Researcher: The target is the SlyX homolog from Hyphomonas pacifica. Where does the binder sit on it?

Modeller: Along a helical stretch rich in acidic side chains, with hydrophobic and polar ones between them. The structures and outcomes here are all computed, so experiments might tell a different story.

Researcher: The target sequence is: MTDSPSPDSARLDELEMRVVHQDQTIEDLNEAITAQWKLIERLERQVARLAERVADAEQSAGQAAPVDRPPPHY

The starting design, an 81-residue minibinder, is: MSELIRRLEAEDRALKEELRRLKAEAARAGSPEVRREILVKIHGVTIRKAAINIYIHGLKRAKSPAEEAEAERIFRALMAR

How do they meet?

Modeller: Mostly through the binder's second helix. Its Arg35 and Arg36 pair with the target's Glu16, and Arg36 also with Asp13. Further along, Leu39, His43, Thr46 and Asn53 follow the target from Glu16 to Thr34, His57 rests on its Trp37, and Arg61 pairs with its Glu44. From the binder's first helix, Lys23 reaches the target's Glu27.

Researcher: Each variant mutates the binder and is compared with the incumbent, the best design so far. What about isoleucine 42 to leucine with isoleucine 47 to valine?

Modeller: The pair is predicted to be harmless, with no real gain, so the starting design stays. Before and after, these positions only graze the target's Asp23 and Ile26, respectively. Similar side chains at the fringe probably change little.

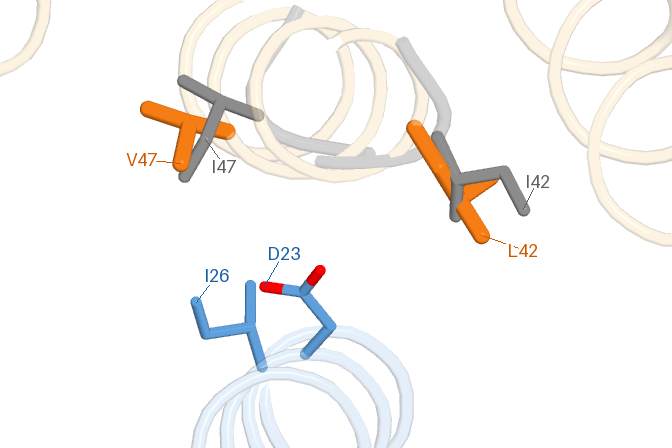
Isoleucine 42 to leucine and isoleucine 47 to valine near the target's Asp23 and Ile26, with old side chains gray, new ones orange and target residues blue. Throughout, dashed lines are the polar contacts of just the one model drawn; a bond that most other predictions lack is treated as absent in the text.

Researcher: And lysine 23 to glutamate with alanine 50 to glutamate?

Modeller: Predicted affinity falls sharply, and the binder has no reliable placement. Lys23 forms a salt bridge with the target's Glu27, while Ala50 lies close to its Ile26 and Asn30. Both mutations bring negative charge toward an acidic surface, so repulsion is a likely cause.

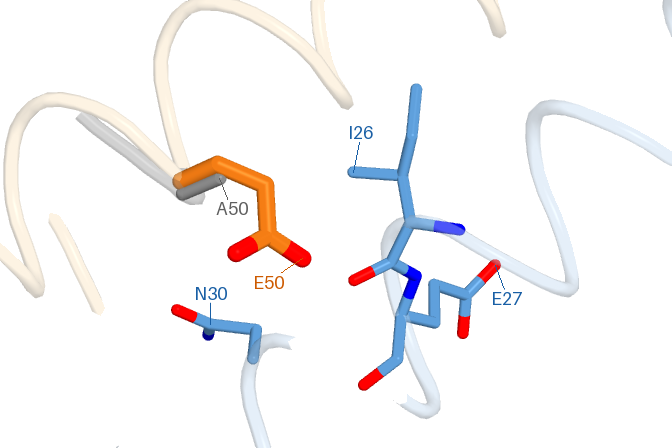
Alanine 50 to glutamate, overlaid on the earlier design's pose, with the target's Ile26, Glu27 and Asn30.

Researcher: What happens with glutamate 33 to aspartate and arginine 36 to isoleucine?

Modeller: The calculation disfavors them. The shorter Asp33 loses the contact with the target's Met1. Ile36 lies against the target's Glu16 but gives up arginine's packing on Leu12 and its salt bridges to Asp13 and Glu16, plausibly the greater loss.

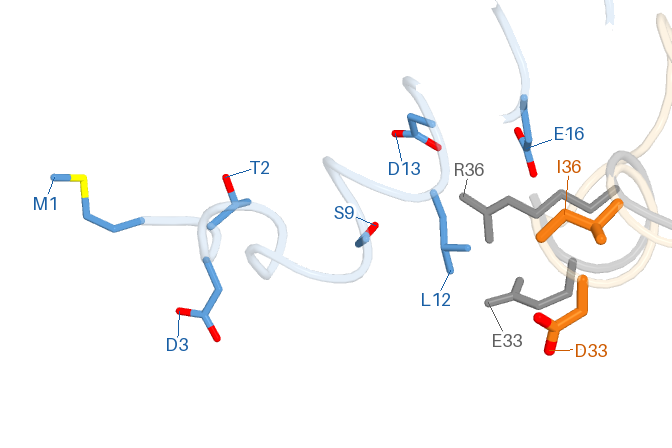
Arginine 36 to isoleucine and glutamate 33 to aspartate, with target residues including Met1, Leu12, Asp13 and Glu16.

Researcher: How about histidine 43 to asparagine with threonine 46 to tyrosine?

Modeller: That is predicted to be very harmful, leaving no dependable pose. In the incumbent, His43 hydrogen-bonds to the target's Asp23, and Thr46 sits against Asp23 and Ile26. Asparagine may not reproduce that bond, and tyrosine may be too bulky.

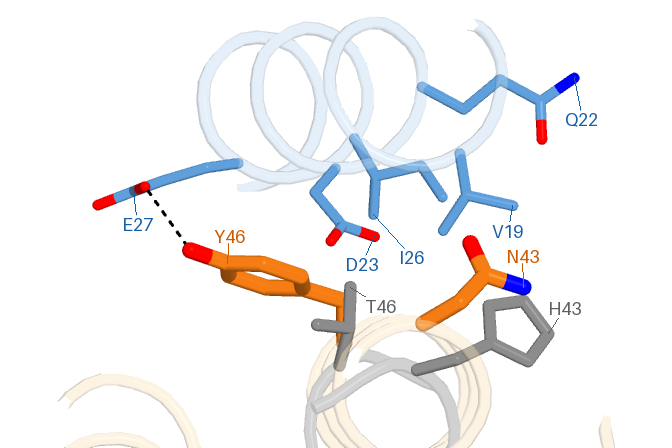
Threonine 46 to tyrosine and histidine 43 to asparagine near the target's Asp23, Ile26 and Glu27.

Researcher: And threonine 46 to isoleucine with alanine 50 to valine?

Modeller: Predicted affinity rises, and this variant becomes the incumbent. Ile46 keeps the target's Asp23 and Ile26 and extends to Glu27, while Val50 packs against Asn30, which alanine only brushes. Elsewhere, the binder's Arg35 adds packing on Glu16, and His57 a hydrogen bond to Trp37. Modestly larger hydrophobic side chains seem to fill the interface better, though the credit can't be divided.

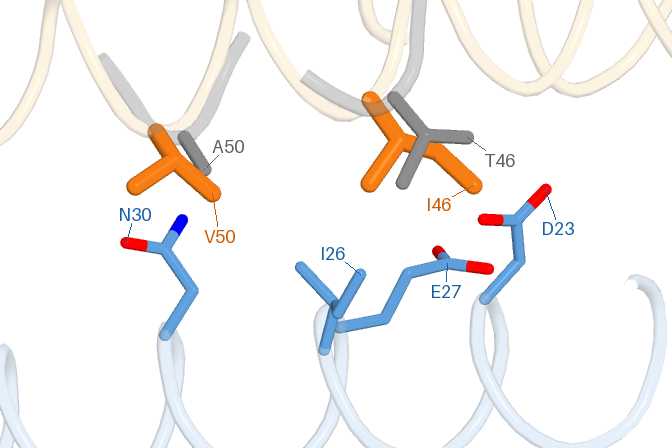
Threonine 46 to isoleucine and alanine 50 to valine beside the target's Asp23, Ile26, Glu27 and Asn30.

Researcher: From there, what about arginine 35 to lysine with isoleucine 46 to methionine?

Modeller: Predicted affinity is much lower. Lys35 hardly reaches the target's Glu16, so the salt bridge goes despite the retained charge. Met46 holds the target's Ile26 and Glu27 but loses Asp23, and the binder's His57 loses its hydrogen bond. Shape seems to matter alongside charge and hydrophobicity.

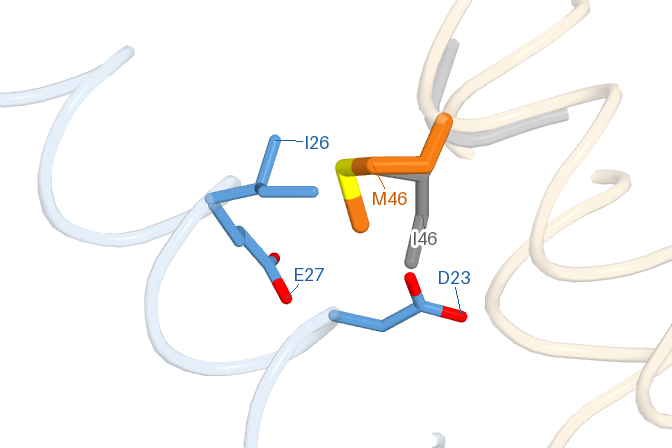
Isoleucine 46 to methionine with the target's Asp23, Ile26 and Glu27.

Researcher: What of valine 50 to threonine and arginine 61 to asparagine?

Modeller: Together they are predicted to be harmful. Thr50 adds a hydrogen bond to the target's Asn30, but the binder's Asn53 loses its hold on Asn30 and Thr34, perhaps through competition. Asn61 rests on the target's Trp37 instead of bridging to Glu44. A new hydrogen bond need not be a net gain.

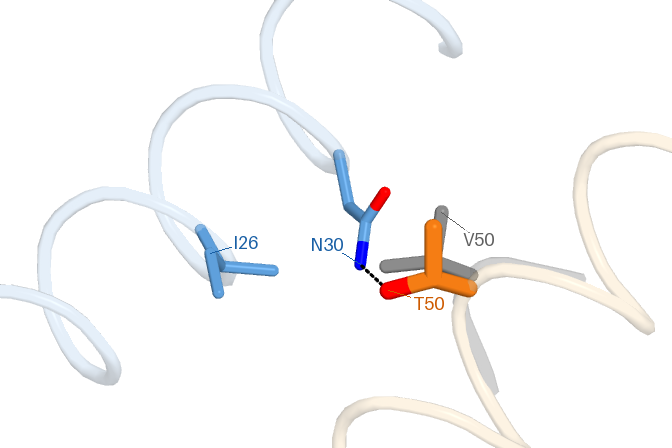
Valine 50 to threonine near the target's Ile26 and Asn30.

Researcher: And leucine 39 to serine, with isoleucine 46 back to threonine?

Modeller: Predicted affinity falls. Ser39 hydrogen-bonds to the target's Glu16 but gives up leucine's packing there and on Val20, while Thr46 no longer reaches Glu27. The binder's Arg36 gains packing on Glu16, apparently too little to offset the lost hydrophobic contact.

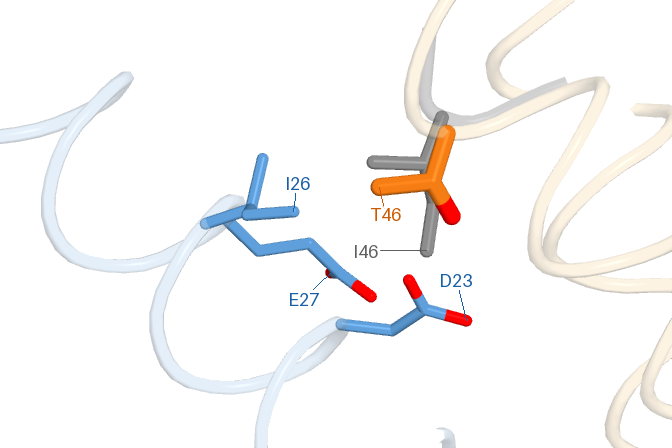
Isoleucine 46 to threonine beside the target's Asp23, Ile26 and Glu27.

Researcher: How does isoleucine 46 to lysine fare with arginine 61 to aspartate?

Modeller: The calculation strongly disfavors it and finds no trustworthy pose. Asp61 replaces the partner of the target's Glu44 with a like charge. Lysine might seem suited to the target's Asp23 and Glu27, but it may not reproduce isoleucine's close fit against Ile26. Either mutation could be responsible.

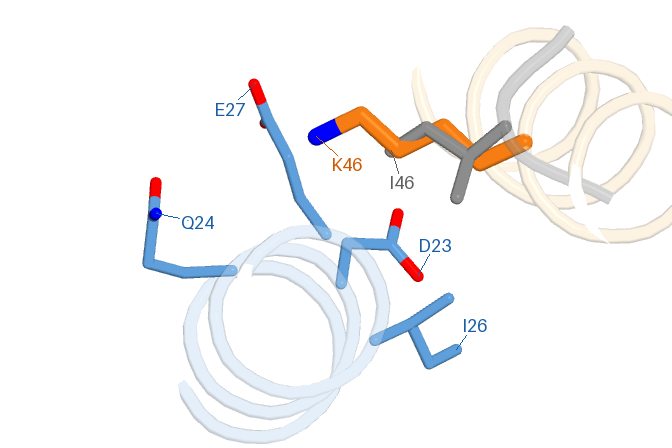
Isoleucine 46 to lysine with the target's Asp23, Gln24, Ile26 and Glu27.

Researcher: What about isoleucine 46 to valine and histidine 57 to glutamine?

Modeller: Predicted affinity is lower. Val46 touches the same target residues as isoleucine, with one carbon fewer. Gln57 stays on the target's Trp37, now joined by the binder's Arg61, but lacks histidine's hydrogen bond. That bond, the ring or the missing carbon could account for it.

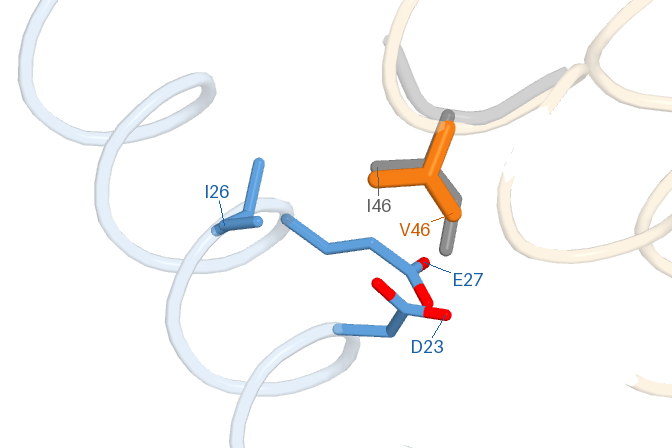
Isoleucine 46 to valine against the target's Asp23, Ile26 and Glu27.

Researcher: And arginine 36 to glutamate with leucine 39 to alanine?

Modeller: Predicted affinity drops steeply, and the binder's placement becomes uncertain. Glu36 puts an acid where arginine pairs with the target's Asp13 and Glu16, and alanine removes most of the side chain covering Val20. Repulsion and lost packing probably compound each other.

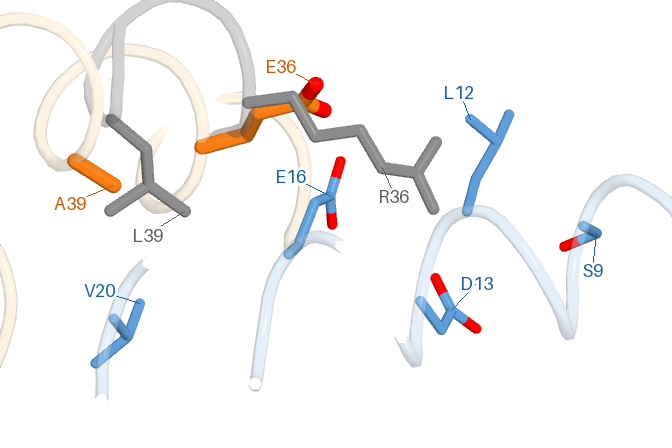
Arginine 36 to glutamate and leucine 39 to alanine, with target residues including Asp13, Glu16 and Val20.

Researcher: What comes of isoleucine 46 to asparagine with arginine 61 to asparagine?

Modeller: This variant is disfavored by the calculation. Polar Asn46 keeps only the target's Glu27, letting go of Asp23 and Ile26. Asn61 merely skims the target's Trp37 and Glu44, with no salt bridge. The binder's Leu19 settles against Glu27, which apparently doesn't compensate.

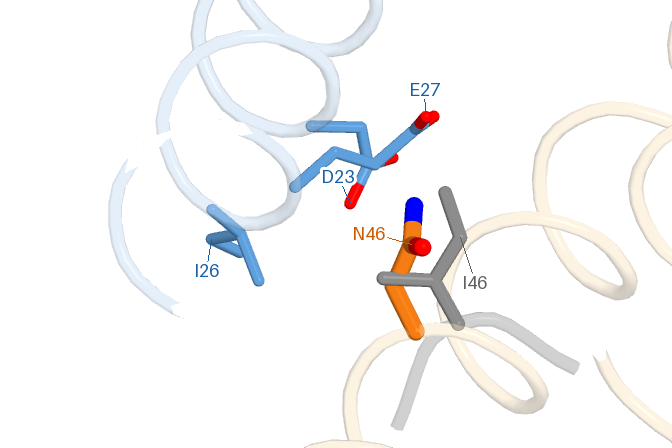
Isoleucine 46 to asparagine near the target's Asp23, Ile26 and Glu27.

Researcher: How about arginine 35 to proline and isoleucine 46 to tyrosine?

Modeller: They are predicted to be severely harmful, and no convincing pose emerges. Proline cannot pair with the target's Glu16 as arginine does, and it tends to disturb helices. Tyrosine may again crowd the target around Asp23 and Ile26, though both variants containing it carry another mutation.

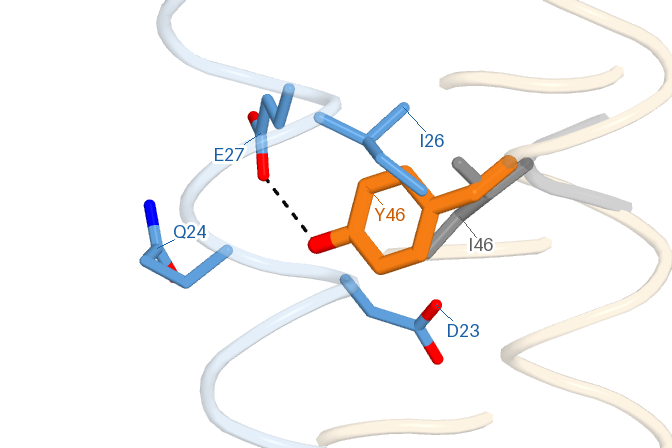
Isoleucine 46 to tyrosine with the target's Asp23, Gln24, Ile26 and Glu27.

Researcher: And isoleucine 42 to tryptophan with isoleucine 47 to phenylalanine?

Modeller: Predicted affinity is far lower. Trp42 only grazes the target's Val20 and Asp23, and Phe47 loses even the light touch on Ile26. Such marginal contacts don't explain the drop. Since leucine and valine are tolerated here, the large rings may disturb the binder's own packing.

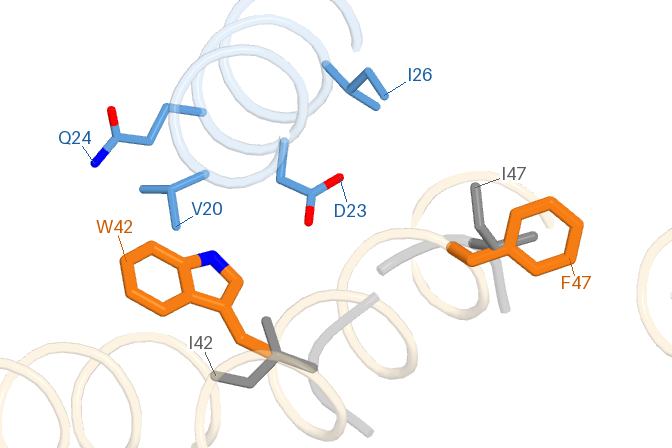
Isoleucine 42 to tryptophan and isoleucine 47 to phenylalanine near the target's Val20, Asp23 and Ile26.

Researcher: What about arginine 35 to lysine with lysine 49 to tyrosine?

Modeller: Predicted affinity falls. Where Lys49 just brushes the target's Asn30, Tyr49 packs against Glu27 and hydrogen-bonds to it. But Lys35 makes no lasting target contact. Both variants with Lys35 lose the Glu16 salt bridge, suggesting that arginine's longer reach matters.

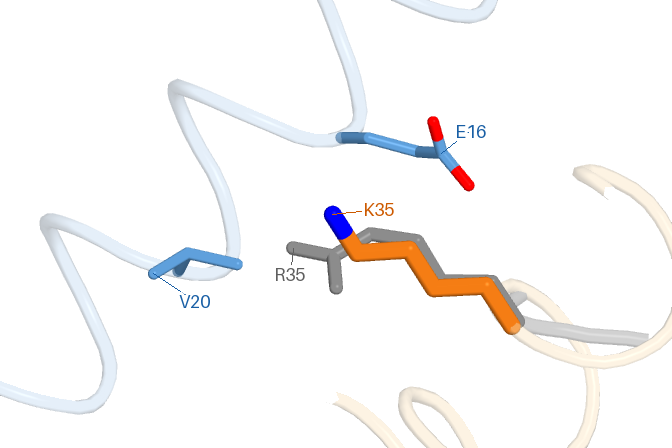
Arginine 35 to lysine near the target's Glu16 and Val20.

Researcher: And lysine 23 to arginine with leucine 39 to valine?

Modeller: The pair is predicted to be helpful, and this variant takes over as incumbent. Arg23 preserves the salt bridge to the target's Glu27. Val39 keeps the target's Glu16 and Val20 and adds Val19, while the binder's Arg36 gains packing on Glu16. Valine may nestle better while staying hydrophobic, or arginine's broad charged group may pair better; the two aren't separated.

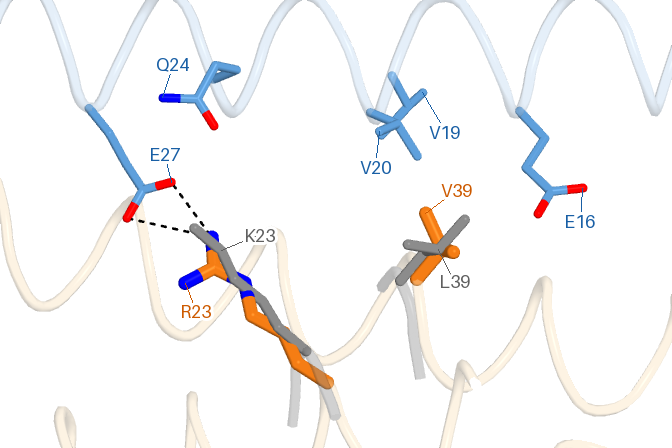
Leucine 39 to valine and lysine 23 to arginine, with target residues including Glu16, Val19, Val20 and Glu27.

Researcher: What about leucine 19 to asparagine with histidine 57 to arginine?

Modeller: The calculation disfavors that combination. Asn19 turns a faint contact with the target's Glu27 into a hydrogen bond. Arg57, however, lies on the target's Trp37 without histidine's hydrogen bond. The binder's Asn53 and Ile54 both come off Trp37, and Asn53 loses its bond to Thr34, so this end appears to loosen.

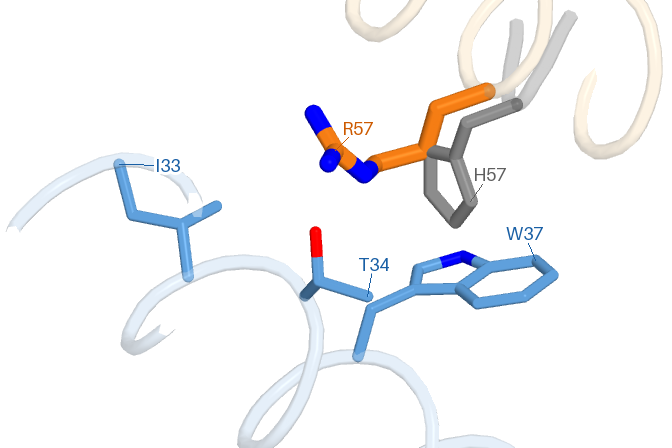
Histidine 57 to arginine with the target's Ile33, Thr34 and Trp37.

Researcher: Which design comes out best overall?

Modeller: The one carrying lysine 23 to arginine, leucine 39 to valine, threonine 46 to isoleucine and alanine 50 to valine. Its predicted affinity is far higher than the starting design's, and its interface is modelled with confidence.

Its sequence is: MSELIRRLEAEDRALKEELRRLRAEAARAGSPEVRREIVVKIHGVIIRKVAINIYIHGLKRAKSPAEEAEAERIFRALMAR

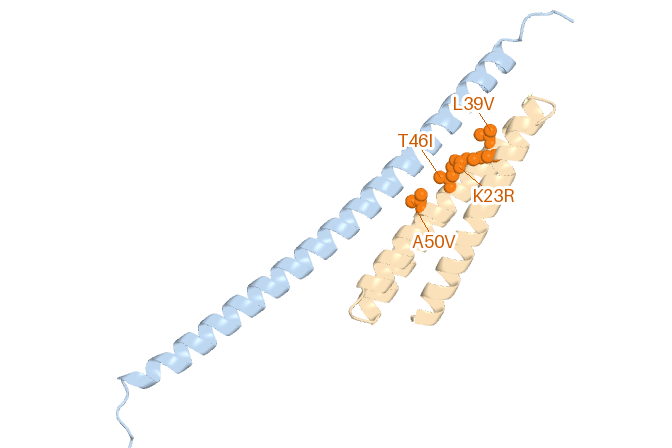
The whole final complex, with the target pale blue, the binder pale orange and side chains that differ from the start as orange spheres.

Researcher: So what does this target want from a binder?

Modeller: The predictions favor positive charge facing its acids: the binder's Arg35 and Arg36 at the target's Glu16 and Asp13, Arg23 at Glu27, and Arg61 at Glu44. Between them, they favor compact, branched hydrophobic side chains: Val39 on the target's Val19 and Val20, Ile46 on Asp23, Ile26 and Glu27, and Val50 on Asn30. They also favor keeping the binder's hydrogen-bonding residues, His43 to the target's Asp23, Asn53 to Asn30 and Thr34, and His57 to Trp37, where Ile54 adds packing.

The mutations come in pairs, so individual preferences remain inferences. With that caution, the predictions argue against acids facing the target's acids, lysine or proline at binder position 35, large rings at 42, 46 and 47, and trading established packing or salt bridges for a new hydrogen bond.